# A minibinder for a Flavobacterium lipocalin-like domain-containing protein

The target was a lipocalin-like domain-containing protein from Flavobacterium.

Target sequence: MKSKILLLMLIFILFSCKKRDELGLTNPKKKWVYYDSDNKFDKDSSEFITYLKFDNNGKCVNYFFNGNQYNAYMEWEFTKSDSILKISDNKFLITKIYNDSILMKDLKYNRKVKFLNWNILEK

Starting binder: MEEFLKDLGLDKDPEIIEAVKKFKNASKETMKEARKELIDLIKKKAEEKGYKEDPNGYRFQIQGFMNNIIFQAKKKQ

All structures and binding outcomes described here were computed predictions, and none was measured experimentally.

## Helix 4 and the loop before it

The first change, N67F, was predicted to be harmful, and the starting design remained the parent. Asn67, on binder helix 4, had hydrogen-bonded to the target backbone at Tyr34 and Thr50 and rested against Ile49. A phenyl ring cannot form such bonds, which may be why the variant had no reliable placement on the target.

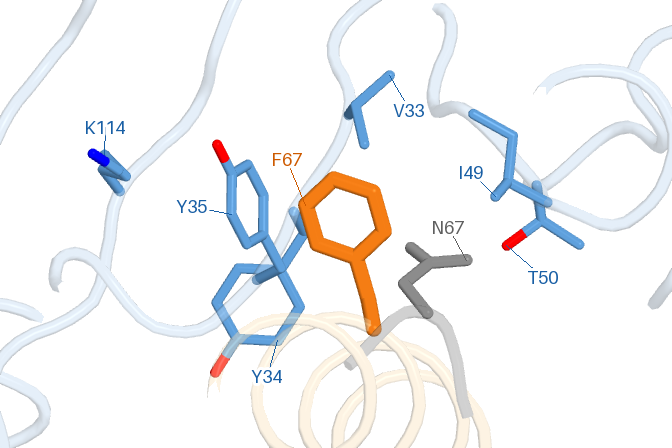
N67F laid onto the parent's pose, with the old side chain gray, the new one orange and target residues, including Tyr34, Ile49 and Thr50, blue. Here and below, any dashes link polar atoms that lie close in one sampled model; some don't hold up in repeat predictions, and the text doesn't count them.

D54G was predicted to be helpful and gave the new parent. In the binder loop, Asp54 had hydrogen-bonded to target Ser88 but also pressed against the like-charged Asp89. Glycine made no lasting contact, while binder Asp7 gained a salt bridge to target Lys108 and a hydrogen bond to Tyr109. Relief of charge repulsion probably outweighed the lost bond.

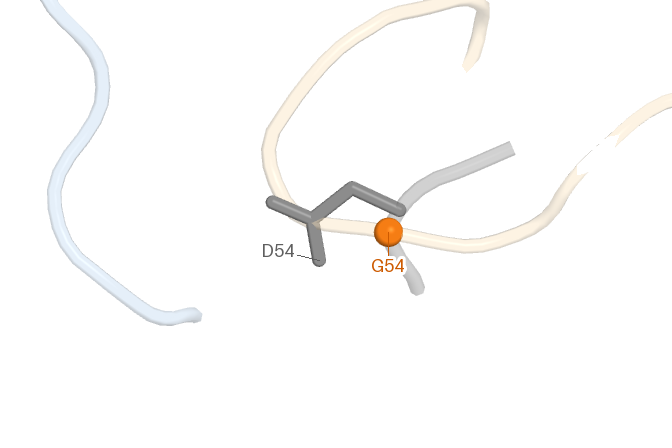
D54G, with the old binder laid onto the new pose and no target residue near enough to draw.

In the same loop, G57M was predicted to be very harmful and was dropped. The backbone of Gly57 had hydrogen-bonded to target Asp89, whereas the methionine variant found no convincing binding position. Such a close approach may leave no room for a side chain.

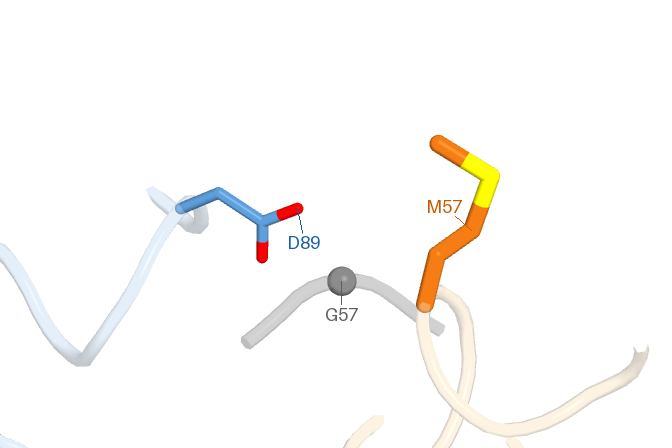
G57M beside target Asp89.

The prediction for N68Y was strongly harmful, so the parent stood. On helix 4, Asn68 had lain against target Asp36 and hydrogen-bonded to it and to Asn39. With tyrosine the arrangement of the complex became uncertain, perhaps because the ring was too bulky for this polar site.

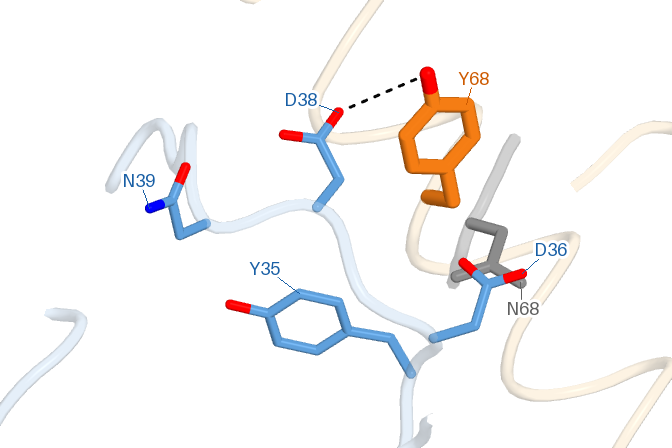
N68Y with target Tyr35, Asp36, Asp38 and Asn39.

## Around target Tyr109 and Tyr34

F4I, on helix 1, was predicted to be helpful and was carried forward with D54G. Phe4 had packed against target Tyr109, which isoleucine only grazed. Elsewhere, binder Ile39 met target Phe64, and binder Gly54 and Arg59 gained hydrogen bonds to target Ser88 and Tyr70, respectively. The smaller side chain may have let the whole binder settle better.

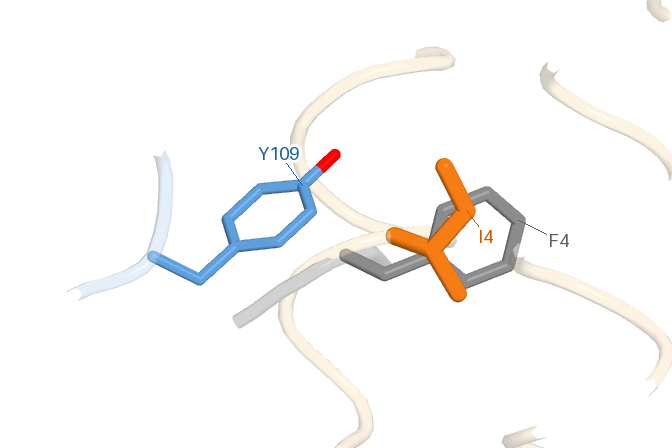
F4I next to target Tyr109.

G64E was predicted to be severely harmful and was set aside. Gly64, on helix 4, had just brushed target Tyr34, and the glutamate variant could not be placed with confidence. A long, charged side chain probably did not fit where the helix passed so near the target's ring.

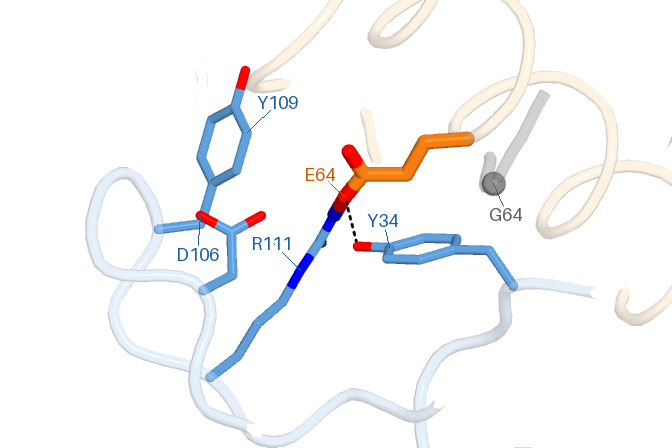
G64E with target Tyr34, Asp106, Tyr109 and Arg111.

Q61D, too, was predicted to be very harmful and was not kept. From helix 4, Gln61 had hydrogen-bonded to target Tyr34, Asn90 and Asp106 and leaned on Tyr109. No dependable complex emerged with aspartate, which is shorter, lacks the amide's hydrogen-bond donor and would likely repel target Asp106.

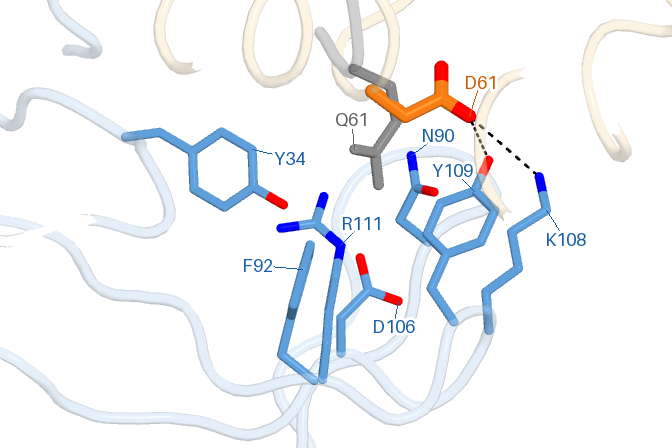
Q61D among target residues including Tyr34, Asn90, Asp106 and Tyr109.

## Helix 3, helix 4 and the connecting loop

R35F was predicted to be harmless but brought no gain, so the parent was retained. Arg35, on helix 3, had hydrogen-bonded to the backbone of target Phe48 and packed against Phe48 and Phe64. Phenylalanine kept only the Phe48 packing, while binder Gln63 picked up a bond to that backbone, possibly offsetting the loss.

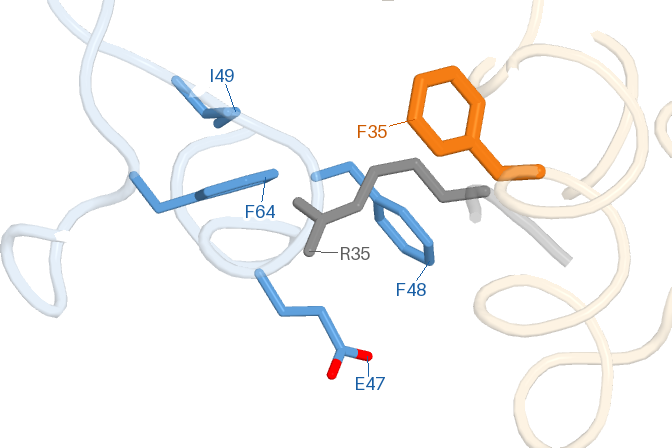
R35F with target Glu47, Phe48, Ile49 and Phe64.

On helix 4, Q72K was predicted to be harmless, scarcely different from the parent, and was not adopted. Lysine lay against target Asn39, which glutamine had hardly reached, but closer contact with this polar loop residue apparently added little.

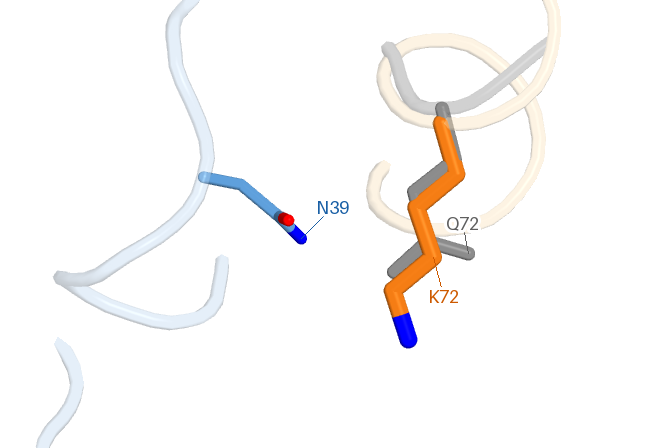
Q72K beside target Asn39.

I62F was rejected, being predicted to be highly harmful. Ile62, on helix 4, had only skimmed target Tyr70, and phenylalanine made no persistent target contact. Binder Met1, Ile39 and Gln63 lost interactions with target Arg111, Phe64 and Thr50, respectively. The local contacts did not explain so large an effect, though the ring may have disturbed the binder's own packing.

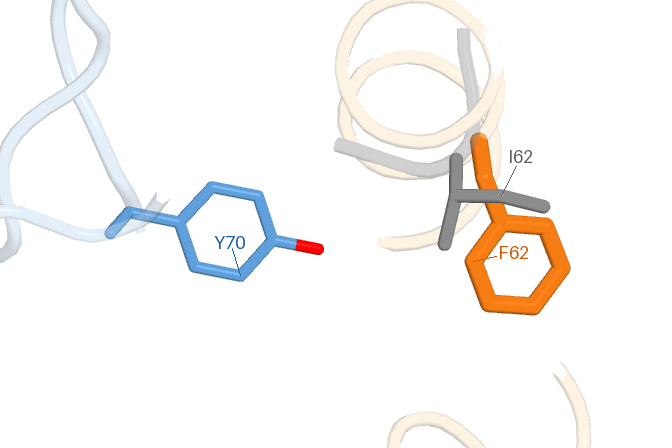
I62F near target Tyr70.

N67V was predicted to be very harmful, and asparagine stayed. The parent's hydrogen bonds to the target backbone at Tyr34 and Thr50 were impossible for valine, and the variant had no well-defined binding mode. Since a small and a large hydrophobic residue both fared badly, the polar amide seemed to be what mattered.

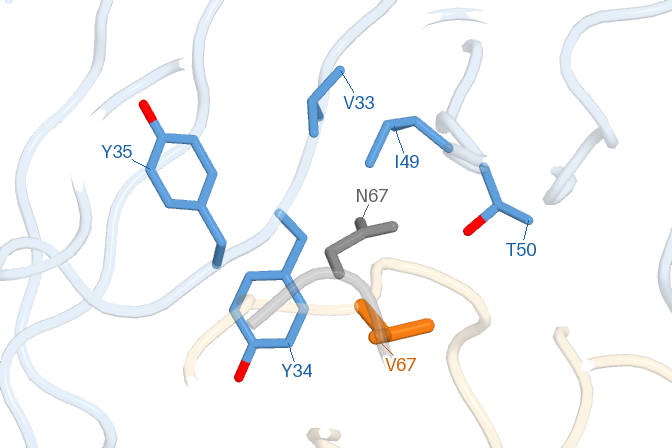
N67V laid onto the parent's pose, with target Val33, Tyr34, Tyr35, Ile49 and Thr50.

The loop change E53Y was predicted to be strongly harmful and was discarded. Glu53 had hydrogen-bonded to the backbone of target Ala72, while tyrosine left the binder's position unresolved. The carboxylate may have anchored the loop in a way that a bulky phenol could not.

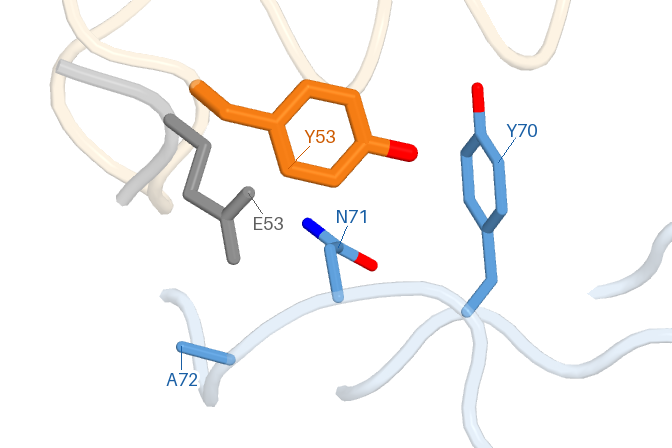
E53Y laid onto the parent's pose, with target Tyr70, Asn71 and Ala72.

## Along helix 4 and around target Phe48

K74F was predicted to be helpful and joined F4I+D54G in the parent. Near the end of helix 4, Lys74 had packed only against target Asp42. Phenylalanine kept that contact and also reached Ser45 and Phe48, while binder Phe71 came against target Ser45. The ring probably extended the hydrophobic patch around target Phe48, which seemed worth more than a positive charge near Asp42.

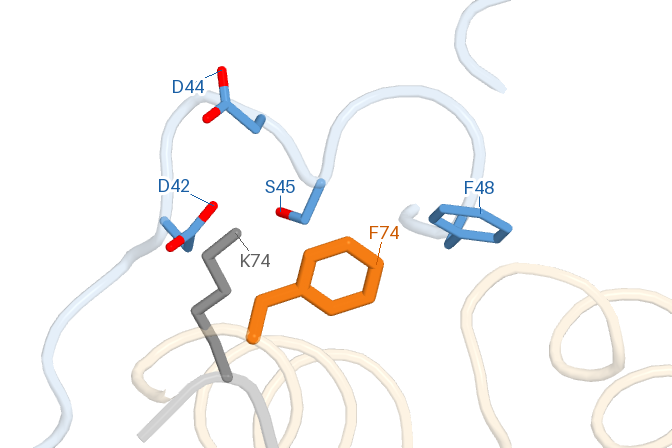
K74F with target Asp42, Asp44, Ser45 and Phe48.

Predicted to be helpful as well, Q63A was added to the parent. On helix 4, Gln63 had hydrogen-bonded to target Thr50 and packed against Thr50 and Tyr70. Alanine retained only the Tyr70 contact, but binder Met66 now met target Tyr70, and binder Ile39 regained target Phe64. Trimming the side chain may have let these nonpolar surfaces close together.

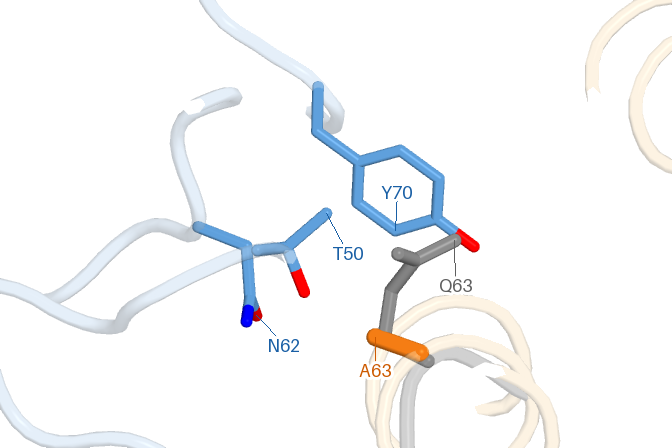
Q63A with target Thr50, Asn62 and Tyr70.

N68G was predicted to be harmless, without an advantage that would displace the parent. Glycine gave up the hydrogen bonds of Asn68 to target Asp36 and Asn39 and made only glancing contact, while binder Gln61 gained a bond to target Arg111. The asparagine's bonds thus appeared dispensable, suggesting that bulk had been the trouble with tyrosine.

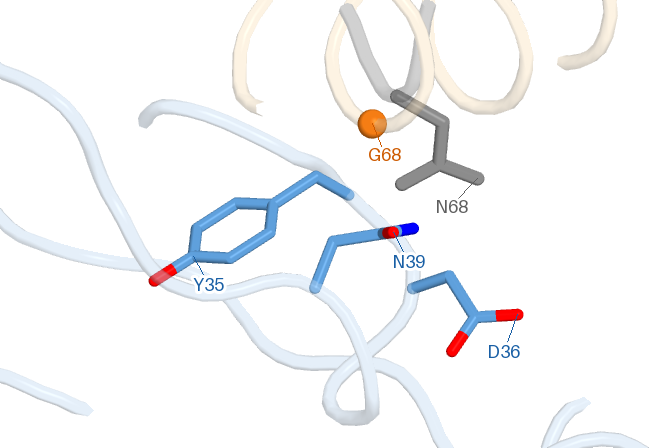
N68G with target Tyr35, Asp36 and Asn39.

The charge reversal K75E was also predicted to be harmless, and it left the parent in place. At the end of helix 4, lysine had grazed target Lys40, and glutamate grazed Asn39 instead. The position was probably too peripheral for its charge to count.

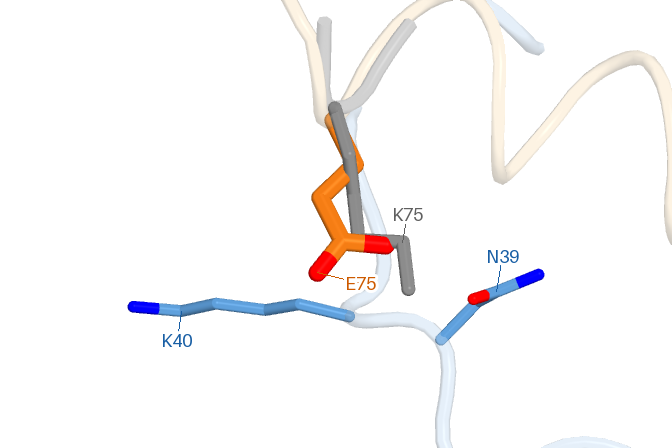
K75E near target Asn39 and Lys40.

G64P was predicted to be very harmful and went no further. Proline pressed against target Tyr34, which glycine had only brushed, but binder Met1 lost its contacts with target Tyr34, Tyr35 and Asp36. Proline can distort a helix, and the similar outcome with glutamate suggested that this site also had little room to spare.

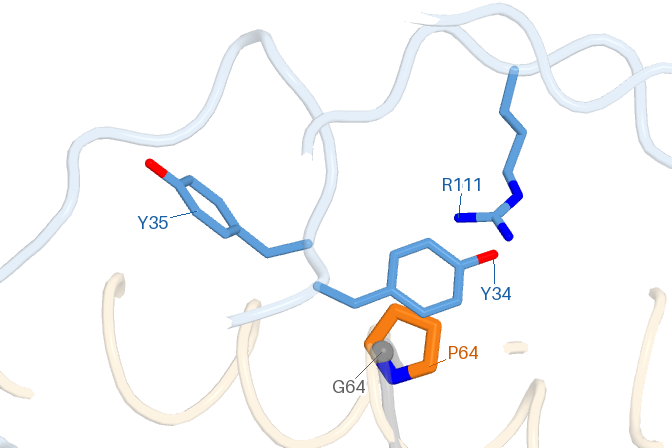
G64P with target Tyr34, Tyr35 and Arg111.

K28F was predicted to be harmless, about level with the parent, and was not taken up. From the loop before helix 3, phenylalanine lay against target Phe48, which lysine had scarcely touched. Other binder residues already covered that ring, so further packing may have had little to offer.

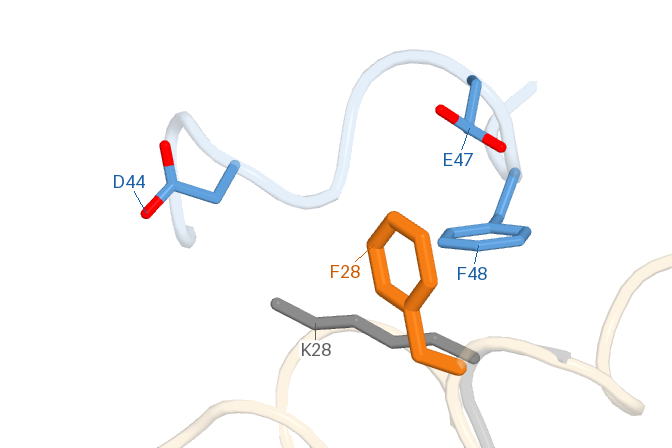
K28F with target Asp44, Glu47 and Phe48.

## The interface as a whole

The best design was F4I+D54G+Q63A+K74F, predicted to be far better than the start and to form a well-defined interface.

Final binder: MEEILKDLGLDKDPEIIEAVKKFKNASKETMKEARKELIDLIKKKAEEKGYKEGPNGYRFQIAGFMNNIIFQAFKKQ

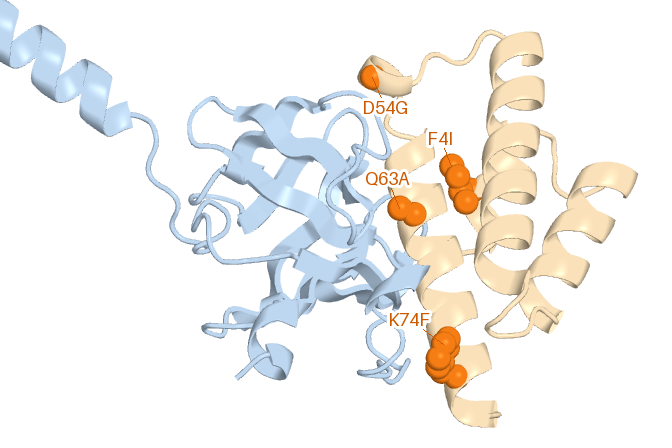
The final complex, with the target pale blue, the binder pale orange and side chains that differ from the start as orange spheres.

Helix 4 carried most of the modelled interface. Binder Phe60 sat among target Tyr34, Leu52, Met74, Ile87, Phe92 and Phe115, while binder Ile70 and Phe71 covered the region around target Ile49, although these binder positions were never varied. Among those tested, the predictions favored hydrogen-bonding side chains at binder Glu53, Gln61 and Asn67, and glycine at 57 and 64. They also favored an aromatic ring at 74, the smaller isoleucine at 4 and alanine at 63, and glycine rather than an acid at 54, near target Asp89.

Binder positions 28, 35, 72 and 75 tolerated the changes tried. The predictions argued against bulky rings at 53, 62 and 68, hydrophobic replacements at 67, and a negative charge at 61. Overall, they favored a binder that kept its polar anchors, stayed small where the chains came closest and offered nonpolar surface to target Phe48, Phe64 and Tyr70.